Side-chain replacements in an antibody Fv against a RidA family protein

The target is a RidA family protein from Pseudomonadota.

Target sequence: MTLQKKLHRSGPYADLFSQGVQVDNTLYLAGQVGMDDSGSIPDDLLSQMTLAYQNVASVLAEFGAGMDNIVDETWFVTDVNDCMAQVEALFTQRHMIYGKAPEVSQTLVQIGALVDPALKIEIKCIAVLG

Starting Fv, numbered sequentially along each chain: VH: EVKLHQSGAELVNPGASVKISCKAPGYKSTRIRLEWVKQRPGHGLEWIGEIRLKNGNANYNEKFKDKATFTADTSSNTAYMQLSSLTSDDSAVYYCAKDHFQYWGQGTTVTVSS VL: DIELTQSPSSMYASLGERVTITCKASQDIFVLLNWFQQKPGKSPKTLIYHVIQLKDGVPSRFSGSGSGQDYSLIISSLEFEDMGIYYCLQTSKKPLTFGGGTKLELK

In silico complex, binder last:
Amino acid sequence: MTLQKKLHRSGPYADLFSQGVQVDNTLYLAGQVGMDDSGSIPDDLLSQMTLAYQNVASVLAEFGAGMDNIVDETWFVTDVNDCMAQVEALFTQRHMIYGKAPEVSQTLVQIGALVDPALKIEIKCIAVLG
Amino acid sequence: EVKLHQSGAELVNPGASVKISCKAPGYKSTRIRLEWVKQRPGHGLEWIGEIRLKNGNANYNEKFKDKATFTADTSSNTAYMQLSSLTSDDSAVYYCAKDHFQYWGQGTTVTVSS
Amino acid sequence: DIELTQSPSSMYASLGERVTITCKASQDIFVLLNWFQQKPGKSPKTLIYHVIQLKDGVPSRFSGSGSGQDYSLIISSLEFEDMGIYYCLQTSKKPLTFGGGTKLELK
Repeated sequence: MTLQKKLHRSGPYADLFSQGVQVDNTLYLAGQVGMDDSGSIPDDLLSQMTLAYQNVASVLAEFGAGMDNIVDETWFVTDVNDCMAQVEALFTQRHMIYGKAPEVSQTLVQIGALVDPALKIEIKCIAVLG
Repeated sequence: EVKLHQSGAELVNPGASVKISCKAPGYKSTRIRLEWVKQRPGHGLEWIGEIRLKNGNANYNEKFKDKATFTADTSSNTAYMQLSSLTSDDSAVYYCAKDHFQYWGQGTTVTVSS
Repeated sequence: DIELTQSPSSMYASLGERVTITCKASQDIFVLLNWFQQKPGKSPKTLIYHVIQLKDGVPSRFSGSGSGQDYSLIISSLEFEDMGIYYCLQTSKKPLTFGGGTKLELK
């Protein structure tokens, strides 16, 4: 039996992988980084996190979904000590981005590197359509 | 406290060019991005563009692409903006800024005589 | 280009008064909005970045709120040194664009 997938491809990596994959009511989103439409990467973690969520929201919108549909997220950071030093500001901003206390599970882990040395965070999300 | 230091005021003739500097002391050049902003009396603030000091990579507001040219000297953490073919509309205060406009230079007044 | 519309363009307020300045974006800017104060003859001074993040050294009477297209700067109790022009800036999409400014004067 062939699995039924709905795909969305956009941005500079559209030829390499899907930015969103829907199976039934579940959305599997490609990880998003803090890079704007012009390819610029802000120097600070808080700006990168905010842009990463903006990019997540853009992919969700292609499936008629929003931030409220996210059920699971993973933060891949390049420096967990730097992240924890500013965690209050980061999670306050995250609350603003979701518009309420987020109803999501979360993992926050340090990794060895992201694809560009300027990147400090990548956010991977799974969402469910209601 | 981080301070951006800009070059001094310029009085120039129409049709000439001027080059404004912005130095960011105390920073490594690898990740510094500088923004350039124009302010005319009574006209608010306009973003001209940005440059990364490490590689000279620049993004321009389309409105200014034929007016402004950015360069960088990574060894001195200094960015430059050259304004060409000056007219009275170019008379303004020009600012540099960094870290998403968290720090601003003191401004450079350019006056084009007319 | 994203347009930012500030309201009001100018206002008078009394010492101790709560002041609210608004900035409306022409599209969702996803909380990528900064606030600046500029006094006559001076460069702009950053008050708040990313809607709610107060820059070090800025008095706690300043705060921000909003999301999507609608944002506000709030001064909880106006002080004499708060006179000046306030600008918003969006950093969501290039070209970066500023609001037209709000001139705040004491009665």

All structures and binding outcomes here are computed predictions, with nothing measured experimentally.

The first step is heavy S29N, in CDR-H1, where the serine has no stable contact with the target. Computed binding goes up sharply, and this design becomes the parent. The asparagine hydrogen-bonds to the backbone of target I41 and touches A118, while heavy R31 and D99 gain backbone hydrogen bonds to target I41 and D43. The longer polar side chain probably helps anchor the heavy chain on this target loop.

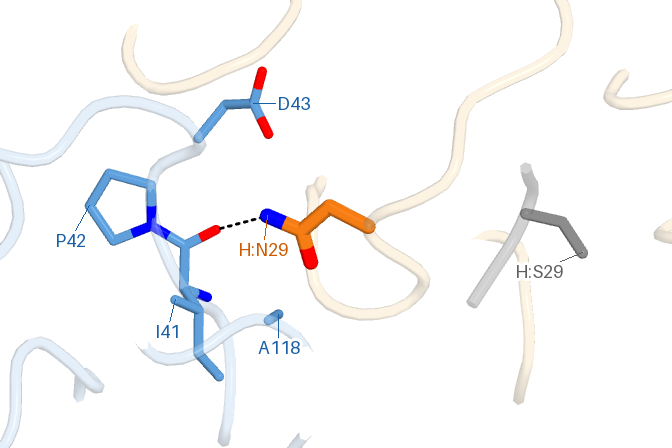
Heavy S29N near target I41, D43 and A118, with the old binder overlaid on the new pose (old side chain gray, new orange, target blue). The close-ups each come from a single predicted structure, whose polar contacts are dashed; the description keeps to bonds found in a majority of the models.

Light L32W, in CDR-L1, replaces a leucine resting against target Q54. Predicted binding is essentially unchanged, and the parent stays. The tryptophan touches target T50 and L51 and hydrogen-bonds to Q54, but light F30 loses target Y53 and A57, so gains and losses may cancel.

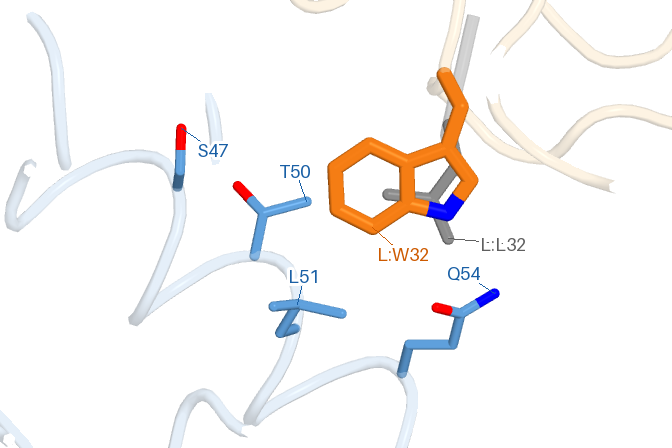
Light L32W with target S47, T50, L51 and Q54.

Light Y49W alters a framework tyrosine that only grazes target D44, L46 and S47. The design ranks far lower and is dropped. The tryptophan makes little contact itself, yet heavy N29 loses its hold on the target. The larger ring may disturb how the Fv sits, though the local contacts do not explain the loss.

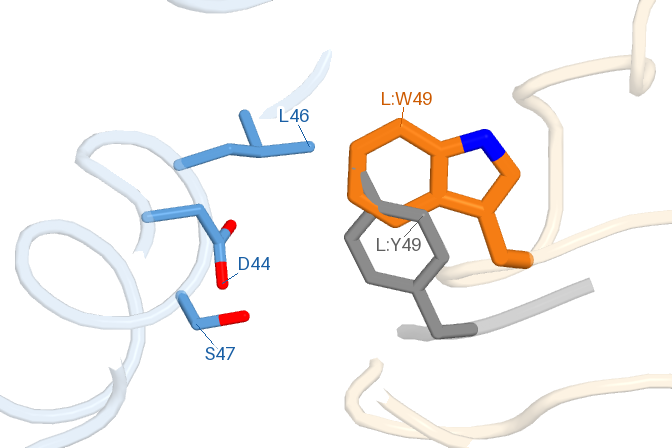
Light Y49W with target D44, L46 and S47.

In CDR-L1, light F30W enlarges a ring that lies against target Y53, Q54, A57 and I97. This is predicted to diminish binding greatly, so phenylalanine stays. The tryptophan trades target Y53 for M67, and heavy N29 again disengages. This site between helices seems to fit the smaller ring better.

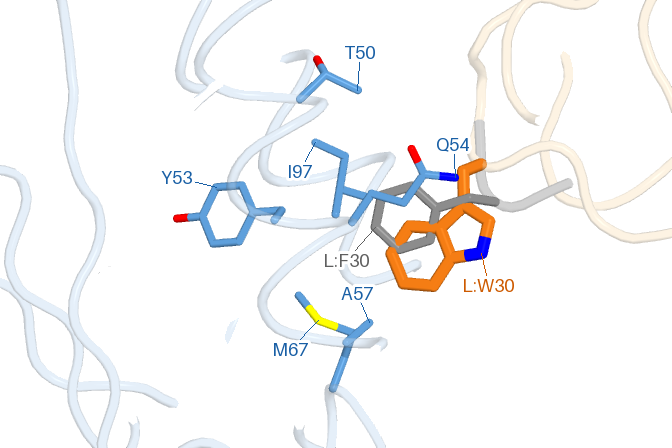
Light F30W with target Y53, Q54, A57, M67 and I97.

Heavy N29Y replaces the asparagine that engages target I41 and A118. Computed binding falls steeply, and the parent is retained. The tyrosine finds no lasting contact, and the hydrogen bonds from heavy R31 and D99 to target I41 and D43 disappear. A bulky ring apparently cannot provide the amide's anchorage.

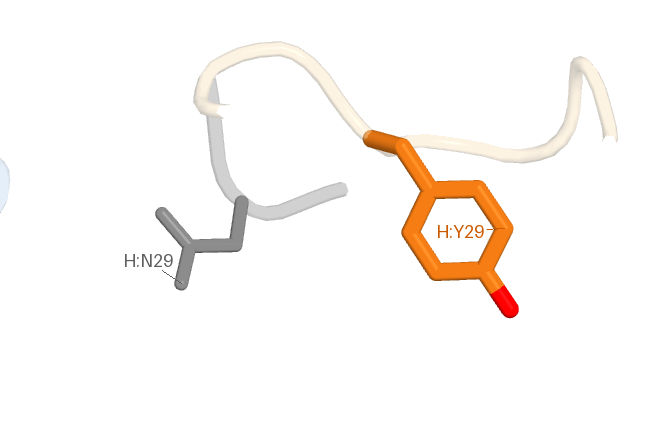
Heavy N29Y, with the old binder overlaid on the new pose and no target residue near enough to draw.

The next step pairs light F30G with light S92Q in CDR-L3. The phenylalanine covers target Y53, Q54, A57 and I97, and the serine hydrogen-bonds to Q54. The pair ranks much lower and is discarded. Glycine leaves the patch bare, and glutamine merely brushes target Q54. Either loss could be responsible.

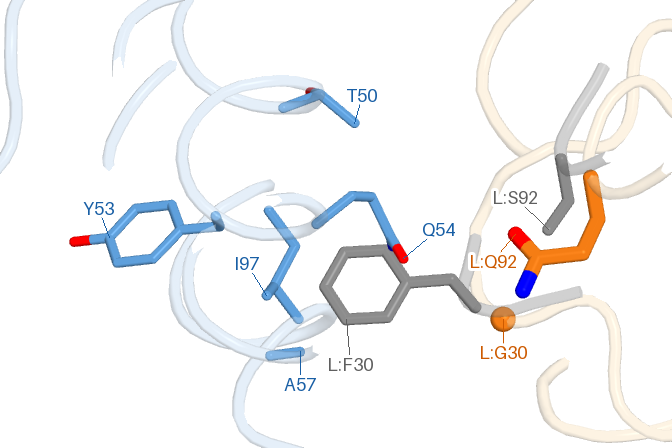
Light F30G and S92Q with target T50, Y53, Q54, A57 and I97.

Light I52N, in CDR-L2, replaces an isoleucine lying along target T92, Q93 and M96. Predicted binding drops a long way, so isoleucine stays. The asparagine keeps only target M96, and heavy N29 loses its contacts. This helix face probably favors a branched hydrophobic side chain over an amide.

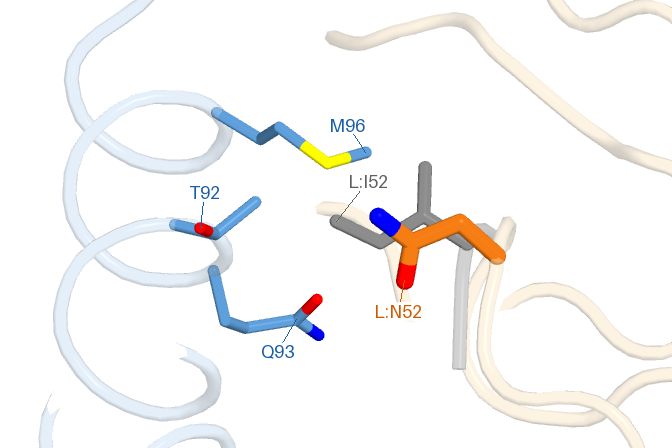
Light I52N with target T92, Q93 and M96.

Next door, light Q53V changes a glutamine that touches target L46 and hydrogen-bonds to Q93. Computed binding goes down markedly, and the replacement is rejected. Valine still reaches target L46 but cannot make the hydrogen bond, a likely cost, and some CDR-H1 contacts also vanish.

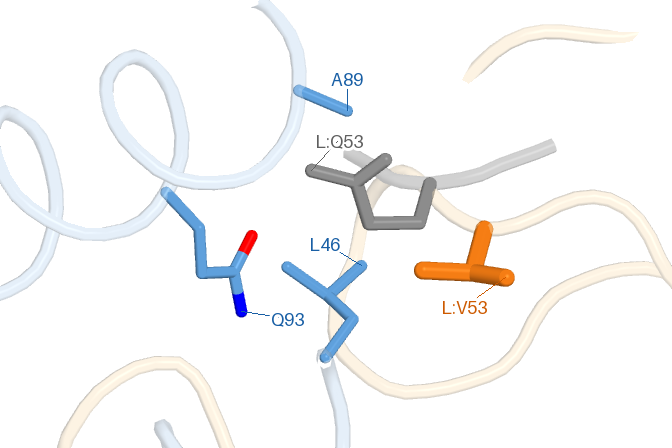
Light Q53V with target L46, A89 and Q93.

Heavy R33K, in CDR-H1, exchanges an arginine that forms a salt bridge with target D36 and touches S40. It is predicted to boost binding and gives the new parent. Lysine preserves both interactions, while heavy H100 gains a hydrogen bond to target D36 and contact with S40. The slimmer side chain may leave the histidine room to approach.

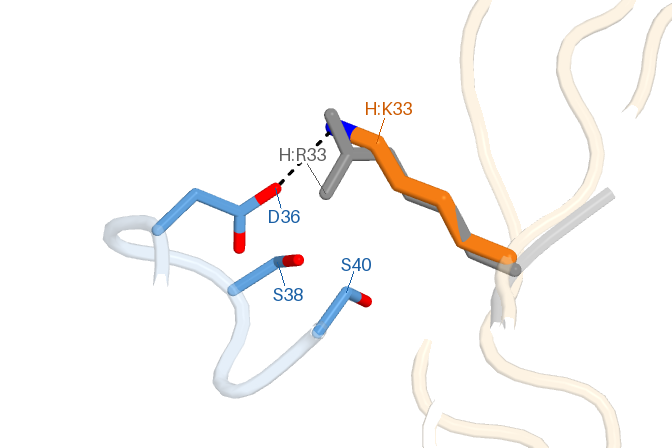
Heavy R33K with target D36, S38 and S40.

Heavy N29F and K33Y come together, replacing the asparagine at target I41 and A118 and the lysine at D36 and S40. The design ranks far below the parent and is set aside. The tyrosine lies along target S38 to S40 and hydrogen-bonds to the S38 backbone, but the phenylalanine has no stable partner. Heavy R31 and D99 lose the same bonds as with N29Y, which casts suspicion on heavy position 29 without clearing the tyrosine.

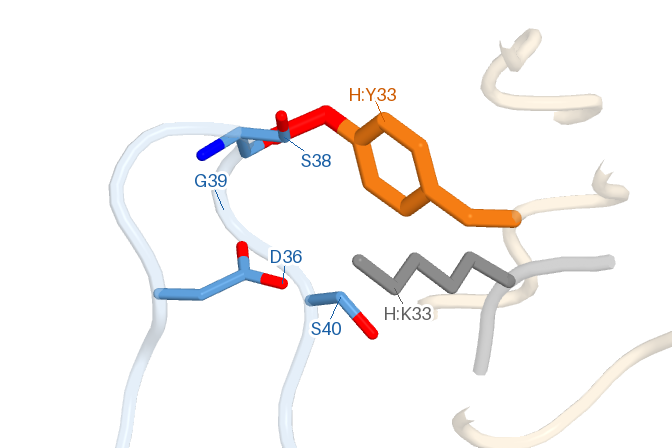
Heavy K33Y with target D36, S38, G39 and S40.

Heavy K33S is then combined with heavy R52Q in CDR-H2. The lysine pairs with target D36 and touches S40, and the arginine lies against G39, hydrogen-bonding to its backbone. Computed binding goes up, and both replacements enter the parent. Neither new residue does more than skim the target loop, and heavy H100 loses target D36 and S40, but heavy R31 now reaches target A118 and heavy I32 meets D43. Less bulk may let CDR-H1 settle better, although the contacts give no clear explanation and neither replacement can be credited alone.

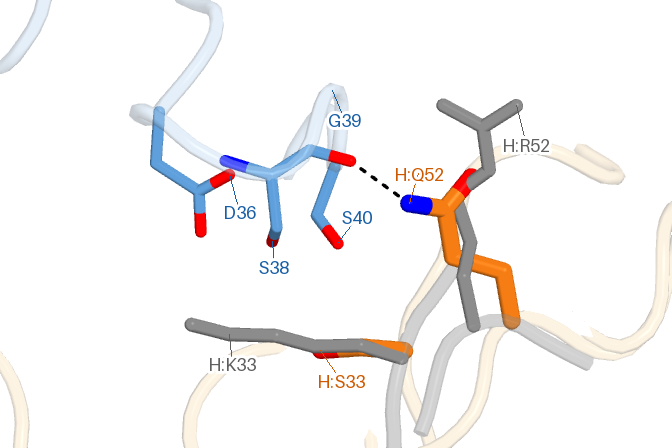
Heavy K33S and R52Q with target D36, S38, G39 and S40.

Heavy I32F replaces the CDR-H1 isoleucine now resting on target D43. The design ranks lower, so the parent stands. The phenylalanine gives up target D43 and only grazes S40 and I41, suggesting that the ring fits this spot less well.

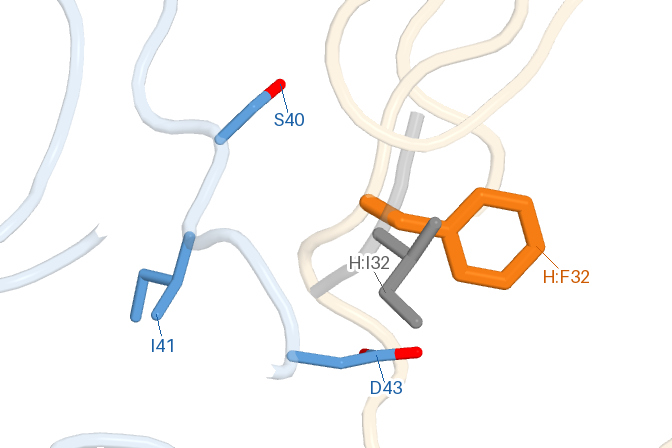
Heavy I32F with target S40, I41 and D43.

Light L32H and I52Y replace the leucine against target L51 and Q54 and the isoleucine against T92, Q93 and M96. Together they are predicted to diminish binding severely, and neither is kept. The histidine adds target T50 and a hydrogen bond to Q54, whereas the tyrosine retains only M96. That echoes light I52N and points toward the lost isoleucine, though the effects are not separated.

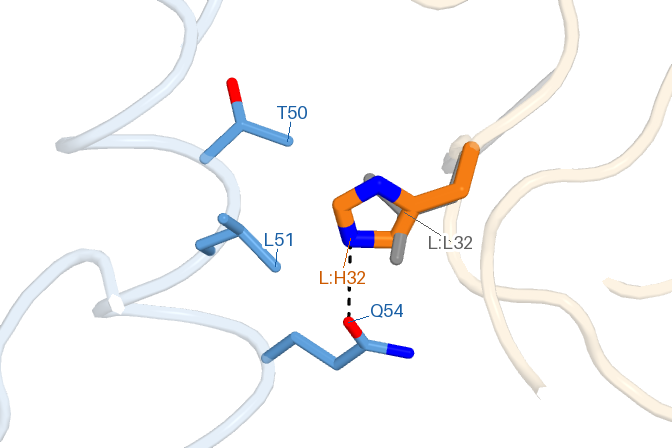
Light L32H with target T50, L51 and Q54.

In CDR-L2, light H50L changes a histidine that touches target S47 and T50 and has a backbone hydrogen bond with Q93. Computed binding goes down heavily, and histidine stays. Leucine keeps target S47 and T50, but the Q93 bond goes, as do several CDR-H1 contacts. The polar ring may help position the loop in a way leucine cannot.

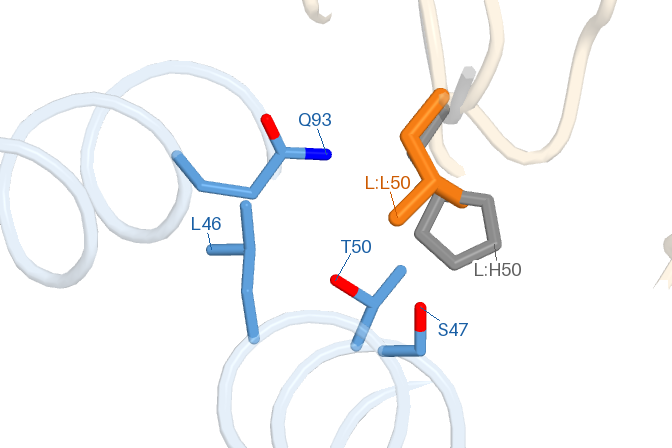
Light H50L with target L46, S47, T50 and Q93.

Heavy Y27K, at a CDR-H1 position with no stable target contact, accompanies light V31I, whose valine touches target M96. The pair ranks lower and is not carried forward. The lysine also stays off the target, and the isoleucine spreads onto target T50, Q93 and I97, while light I52 loses Q93 and heavy R31 and I32 lose contacts. Crowding is possible, but so is an effect of the lysine on its own loop.

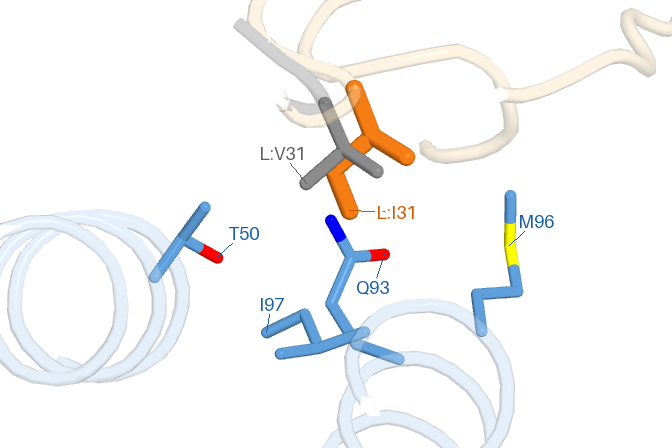
Light V31I with target T50, Q93, M96 and I97.

Light L32Y replaces the leucine against target L51 and Q54. Predicted binding goes down, leaving the parent in place. The tyrosine gains target T50 and a hydrogen bond to Q54 but loses L51, and heavy R31 and I32 shed contacts. Tryptophan and histidine also make that hydrogen bond in designs that rank no higher, so it seems to offer little.

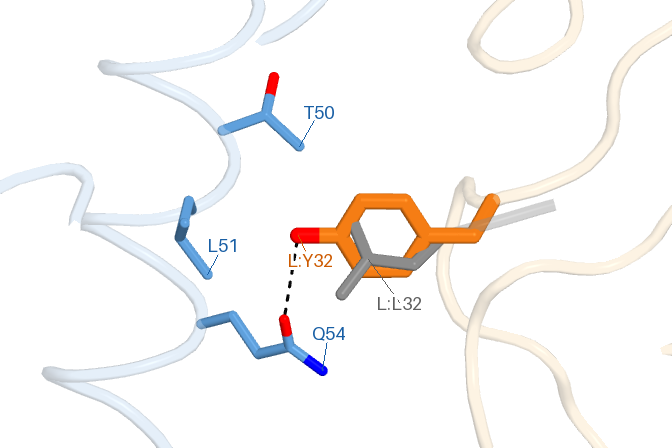
Light L32Y with target T50, L51 and Q54.

The best design carries heavy S29N, R33S and R52Q with an unchanged light chain. It ranks far above the start, and its interface is predicted with confidence.

Final sequence: VH: EVKLHQSGAELVNPGASVKISCKAPGYKNTRISLEWVKQRPGHGLEWIGEIQLKNGNANYNEKFKDKATFTADTSSNTAYMQLSSLTSDDSAVYYCAKDHFQYWGQGTTVTVSS VL: DIELTQSPSSMYASLGERVTITCKASQDIFVLLNWFQQKPGKSPKTLIYHVIQLKDGVPSRFSGSGSGQDYSLIISSLEFEDMGIYYCLQTSKKPLTFGGGTKLELK

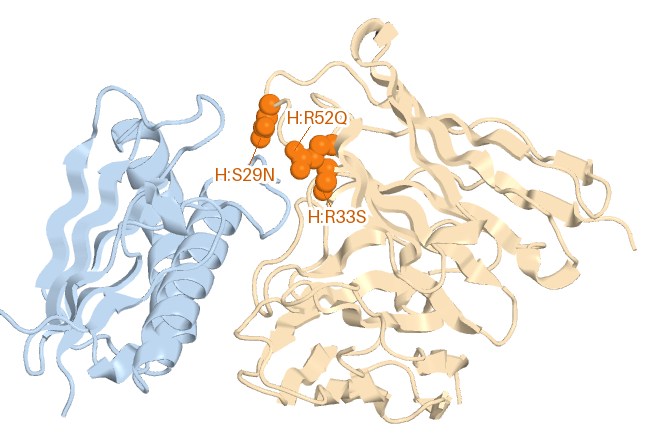
The final complex, with the target pale blue, the binder pale orange and side chains that differ from the start as orange spheres.

On the target's helices, the predictions favor closely fitting hydrophobic side chains: phenylalanine at light 30 against target Y53, Q54, A57 and I97, and isoleucine at light 52 against T92, Q93 and M96. Alongside them they favor polar light H50 and Q53, both hydrogen-bonded to target Q93. Leucine suffices at light 32.

On the target's loops, they favor a small amide at heavy 29 for the I41 backbone and isoleucine at heavy 32 against D43. Heavy R31, never varied, bonds to the backbone of target G39 and I41 and pairs with D116, and light K94, also unvaried, pairs with target D36. Serine at heavy 33 with glutamine at heavy 52 is preferred to basic residues at both, even at the cost of a salt bridge. The predictions argue against aromatics at heavy 29 and 32, tryptophan at light 30 and 49, and adding local contacts at the expense of CDR-H1's hold on the target.